Engineer: The target is a nonstructural protein, or possibly one domain of it, and the binder is a 94-residue miniprotein.

The target sequence is MIFKIFAIYDQKAGAYLPPFFLPTDGMATRTFSDCVNKEDHQFHAHPADYTLFGLGEFDDETAAIIPFEVVKSYGTGVEFIDQPPPEI

The starting binder is NFSPKEQERIREVGERFYALAKELKSKVENDEFSARDIHRALDIIDEMLKTSSRKLKQIGSKLAEALALFQMGQASKEALIKAFDDALREYENQ

Structure prediction before any mutation:
Amino acid sequence: MIFKIFAIYDQKAGAYLPPFFLPTDGMATRTFSDCVNKEDHQFHAHPADYTLFGLGEFDDETAAIIPFEVVKSYGTGVEFIDQPPPEI
Amino acid sequence: NFSPKEQERIREVGERFYALAKELKSKVENDEFSARDIHRALDIIDEMLKTSSRKLKQIGSKLAEALALFQMGQASKEALIKAFDDALREYENQ
């Protein structure tokens, strides 16, 4: 199976959290969004400090790591904060 | 409702998920949970999310989140055990 490789950058630490694997970008963005929107999560407390990146792909049959030429930004935690729609 | 082929797929994926989740919960409890076990779990979750079953999709999505947090060092061993336990209980609750 081909997994996608992700990491969250912590701007205050100047470093990435340990990378993680998920099958799709949609799972990664959903995971990050859910963490940002949990009141007790560190991503919720400082959402501007965290950025979700896609780093590349991993083939679990061959152990091949295929990095993207450029890491893909999915945005900071601020972009994932749930907002209720304006009442009309 | 589902076609007979899709009903068979949901049953087959669900049964494989249930057996694997029991094994992996035990591995986490015994400090035997490896990176390969994460990939095994993510593989069956991908299959669950591809079914037409809302229940399998919900179970798979929650477990994928817990596994991602664990890989990042953002979830404890106990949190991962609870996530597997919750997934098993939700599957059993038809």

Where do they meet?

Analyst: The target site includes hydrophobic strand residues F3, I8, F20, F21, L22 and F58, helical residues such as M27, R30, D34 and Q42, and loop residues such as M1, P23 and D60. The binder faces it with helices 2 and 3 and an adjoining loop. All structures and binding effects here are computed and would need confirming by experiment.

Engineer: Let's compare each variant with the best so far, the parent sequence. What does S61Y/M72I do?

Analyst: On binder helix 3, S61 hydrogen-bonds to target R30, and M72 rests against target I8 and F20. Computed binding goes down. The variant has no reliable placement on the target, so its contacts are unknown, and neither replacement can be singled out.

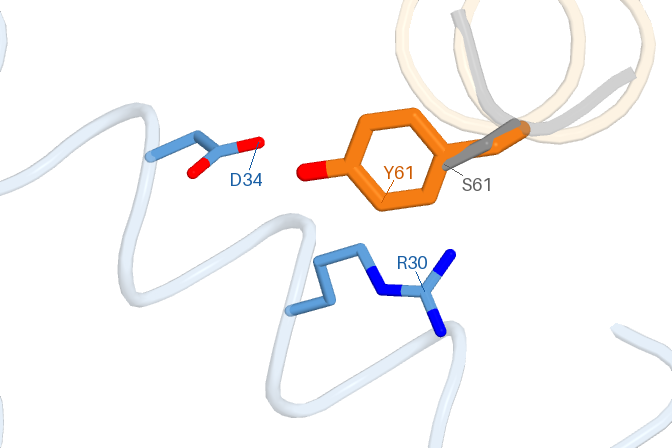
S61Y is overlaid on the parent's pose near target R30 and D34, with the old side chain gray, the new one orange and target residues blue. These views use one predicted model apiece and draw its polar contacts as dashes; the text follows the consensus of the predictions, so the two can differ.

Engineer: What about L42F/D46E, on helix 2?

Analyst: L42 sits against target F3, F21 and P23, and D46 against target M1 and P23. Predicted binding is weaker, with no dependable pose. Both side chains grow, which might crowd the area around target P23.

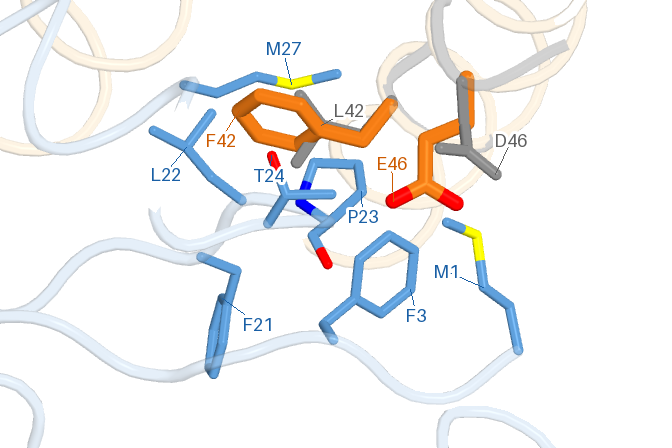
L42F/D46E is overlaid on the parent's pose near target M1, F3, F21 and P23.

Engineer: And Q71R/Q74E?

Analyst: Q71, on helix 3, touches target F20 and hydrogen-bonds to the backbone of target F21. Q74, in the binder's loop, hydrogen-bonds to target Q42. The modelled interface deteriorates sharply. The new contacts are uncertain, but exchanging neutral amides for charged groups could disrupt both bonds.

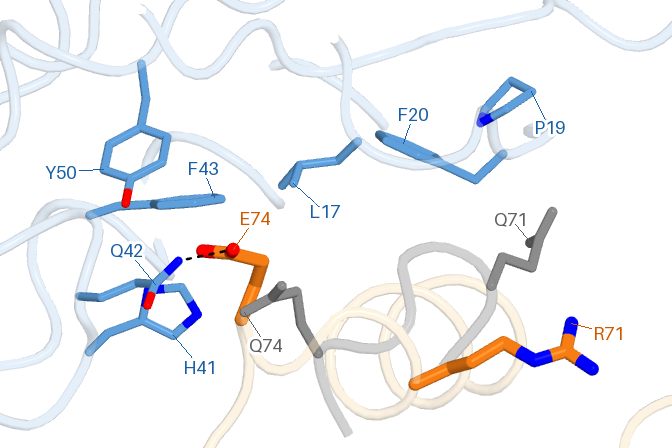
Q71R/Q74E is shown with target L17, F20, Q42 and F43.

Engineer: How does L69F/Q71H fare?

Analyst: L69, on helix 3, touches target C35, while Q71 makes that backbone bond. This pair is expected to reduce affinity greatly, and the pose is unresolved. Phenylalanine may be too bulky, or histidine may not reach the backbone as glutamine does.

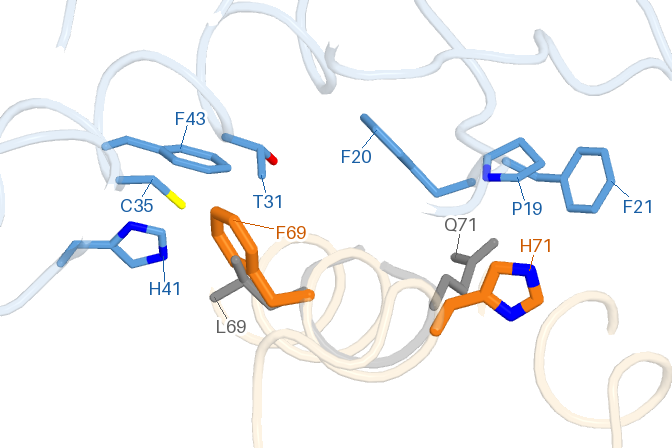
L69F/Q71H is overlaid on the parent's pose near target F20, F21 and C35.

Engineer: What happens with D46E/Q71A?

Analyst: D46 lies by target M1 and P23, and Q71 by target F20 and F21. Computed binding goes down, leaving no trustworthy pose. Alanine cannot make a side-chain hydrogen bond, a plausible cost, although D46E may contribute.

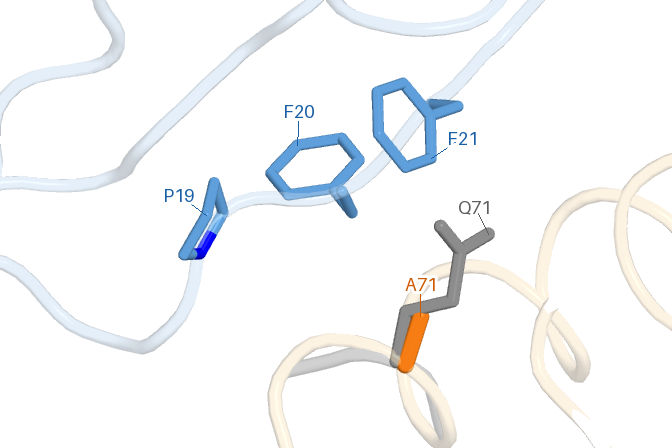
Q71A is overlaid on the parent's pose near target P19, F20 and F21.

Engineer: And L42M/A64L?

Analyst: L42 meets the target's F3/F21 patch, while A64, on helix 3, only grazes target L22 and M27. Predicted binding is weaker, and the placement is unclear. Leucine may need more room than position 64 offers, or flexible methionine may fit the patch less well.

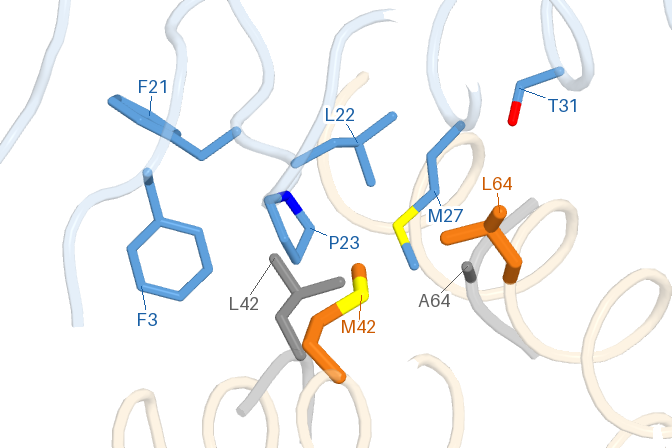
L42M/A64L is shown with target F3, F21, L22 and M27.

Engineer: What does E65N/A68Y do?

Analyst: Both are on helix 3. E65 touches target T31 and the like-charged D34, and A68 sits against target F20 and L22. Computed binding goes down steeply, without a credible pose. Removing the charge should ease repulsion, so tyrosine overfilling alanine's space seems the likelier cause, though the two effects aren't separated.

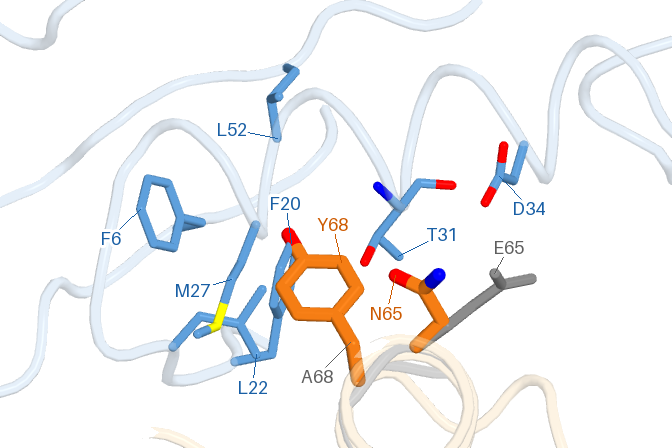
E65N/A68Y is overlaid on the parent's pose near target F20, L22, T31 and D34.

Engineer: What about L42H alone?

Analyst: It replaces the leucine lying on target F3, F21 and P23, and is expected to reduce affinity. No new contacts can be trusted, but a polar ring probably suits this nonpolar patch poorly.

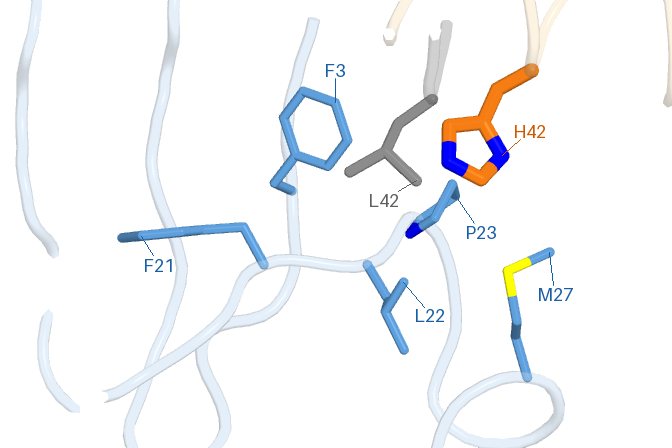
L42H is shown with target F3, F21, L22 and P23.

Engineer: And L42F alone?

Analyst: The same leucine contacts are at stake. The modelled interface deteriorates, with no settled pose. Since phenylalanine is hydrophobic too, leucine's size and branched shape probably matter.

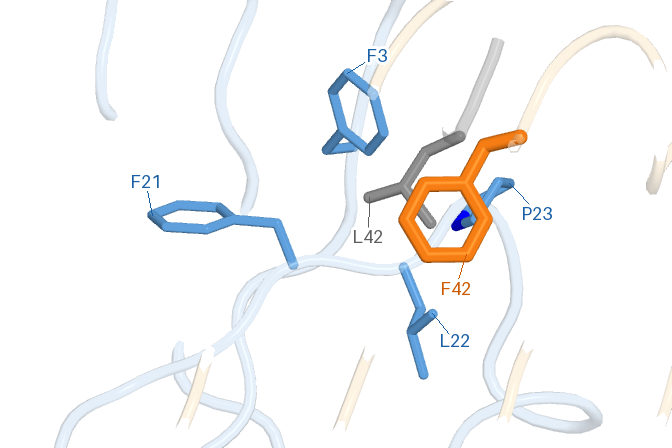
L42F is shown with target F3, F21, L22 and P23.

Engineer: How about L42T/L49Y?

Analyst: L42 covers that aromatic patch, and L49, further along helix 2, touches target M27. Predicted binding is weaker and the arrangement uncertain. Smaller, polar threonine may cover the patch poorly, but the tyrosine could also be responsible.

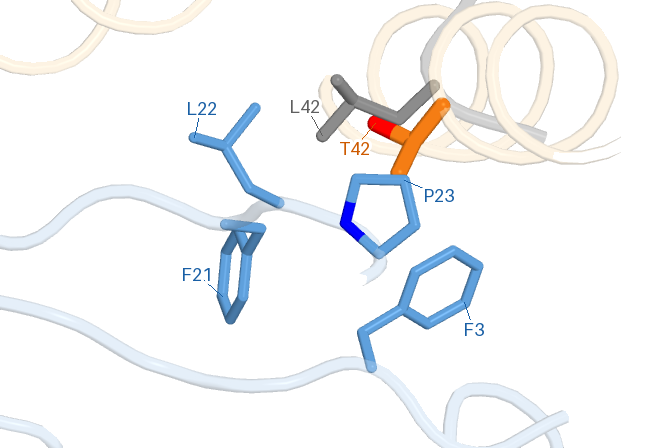
L42T is shown with target F3, F21, L22 and P23.

Engineer: What comes of L49K/A68I?

Analyst: L49 contacts target M27, and A68 target F20 and L22. Here predicted binding is much weaker, with no reliable geometry. Both variants that enlarge A68 fare badly, suggesting a tight space, though each carries another replacement.

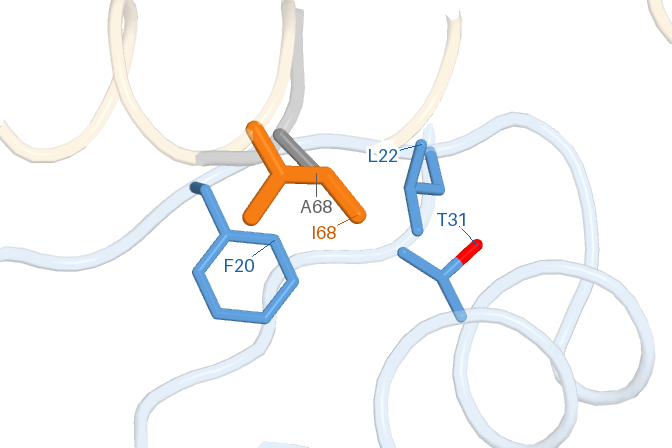
A68I is shown with target F20, L22 and T31.

Engineer: And Q71W/M72F?

Analyst: Both original residues touch target F20, with Q71 also bonding to target F21 and M72 reaching target I8. The modelled interface deteriorates severely, and the new contacts can't be assigned. Two large rings may crowd the site and forfeit the backbone bond. The starting binder remains the parent sequence.

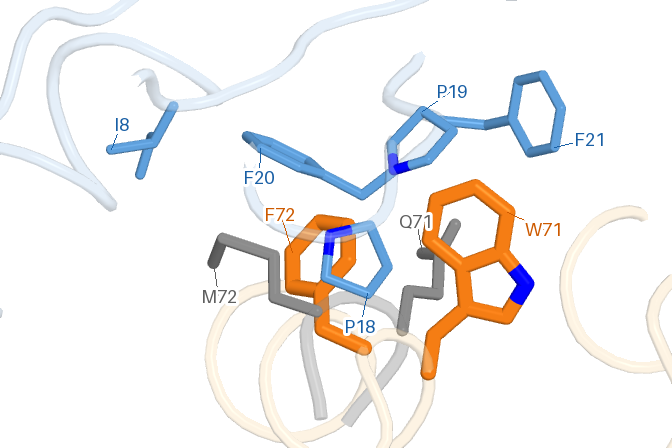
Q71W/M72F is overlaid on the parent's pose near target I8, F20 and F21.

Engineer: What about D43K?

Analyst: D43, on helix 2, touches target M1. Computed binding goes up. Lysine keeps that contact, reaches target F3 and forms a salt bridge with target D60. Its long hydrocarbon stem and positive tip probably suit this spot, where an aromatic ring lies near an acid. This variant becomes the parent sequence.

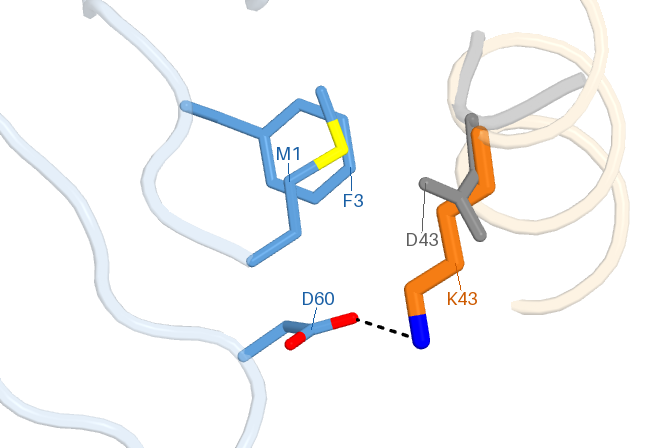
D43K is shown with target M1, F3 and D60.

Engineer: How does L49D/Q74M do on that background?

Analyst: L49 touches target M27. In this parent, Q74 rests on target L17 as well as hydrogen-bonding to target Q42. The pair is expected to enhance affinity, and both replacements are kept. D49 still touches target M27, while M74 gives up glutamine's interactions to lie against target Q42 and F43. Nonpolar contact with that phenylalanine may outweigh the lost bond, but neither replacement is isolated, and the contacts reveal no benefit from aspartate.

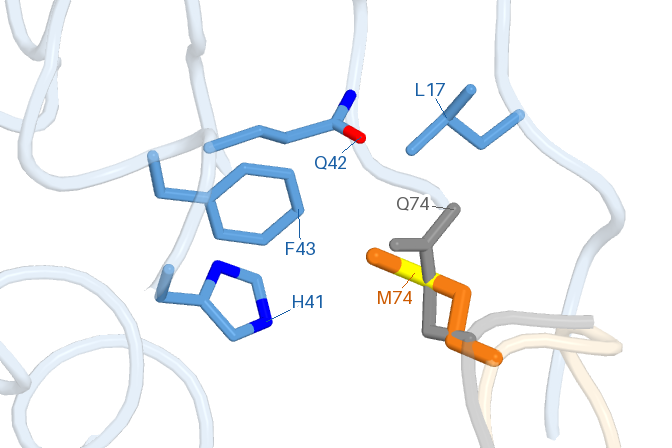
Q74M is shown with target L17, H41, Q42 and F43.

Engineer: And H39N/K43D?

Analyst: H39, on helix 2, lies against target F3 and F58, while K43 touches target M1 and F3 and pairs with target D60. Predicted binding is weaker, so the parent sequence stands. N39 retains only target F3, and D43 retains only target M1 while bringing a negative charge near target D60. Both reduced aromatic contact and repulsion in place of a salt bridge could contribute.

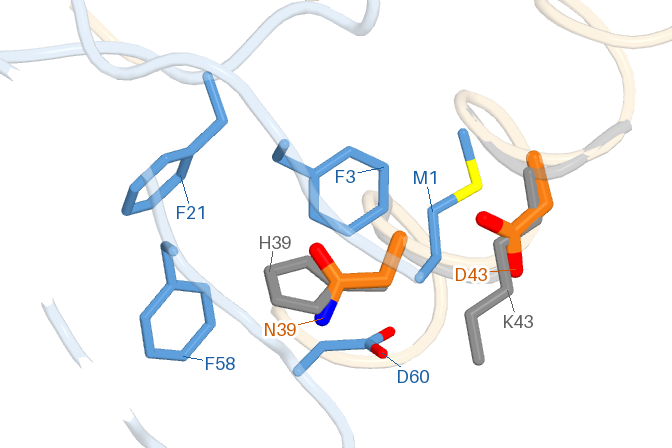
H39N/K43D is shown with target M1, F3, F58 and D60.

Engineer: What does D46N/S61F do?

Analyst: D46 touches target M1 and P23, and S61 hydrogen-bonds to target R30. The modelled interface improves, and both replacements carry forward. N46 keeps the same neighbours without the charge. F61 loses the hydrogen bond but lies against target M27 and R30. Elsewhere, binder H39 picks up target F21, and binder L42 picks up target L22. The ring may cover nonpolar parts of methionine and arginine, and a neutral amide may be easier to bury than an acid, but their separate shares are unknown.

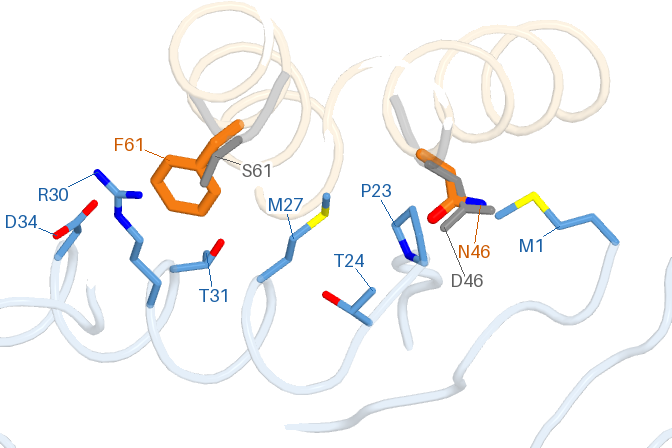
D46N/S61F is shown with target M1, P23, M27 and R30.

Engineer: Which design comes out best overall?

Analyst: The one carrying D43K/D46N/L49D/S61F/Q74M. Its predicted binding is much stronger than the starting binder's, and its interface is modelled with confidence.

Its sequence is NFSPKEQERIREVGERFYALAKELKSKVENDEFSARDIHRALKIINEMDKTSSRKLKQIGFKLAEALALFQMGMASKEALIKAFDDALREYENQ

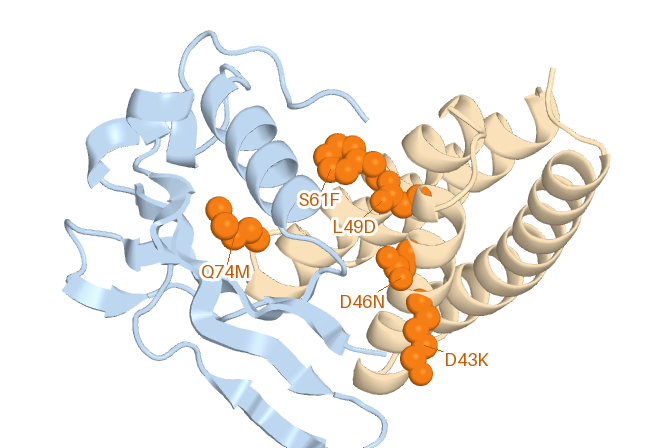
The final complex is shown with the target pale blue, the binder pale orange and the side chains that differ from the start as orange spheres.

Engineer: So what does this target want from a binder?

Analyst: The predictions favor a closely fitted core on the target's hydrophobic strands. On the binder, that means leucine at 42 against target F3 and F21, a small alanine at 68 against target F20 and L22, and glutamine at 71 to bond with the target backbone. Binder H39, L69 and M72 supply the surrounding packing.

Around that core, they favor a long, positive side chain at binder position 43, near target D60. They also favor a neutral amide at 46 together with phenylalanine at 61, over target M27 and R30, and aspartate at 49 together with methionine at 74, by target F43.

They argue against an acid at 43, rings at 42, bulk at 68 and giving up the glutamine at 71. The evidence is most direct at 42 and 43, where single replacements isolate the effect, while the other preferences rest on pairs.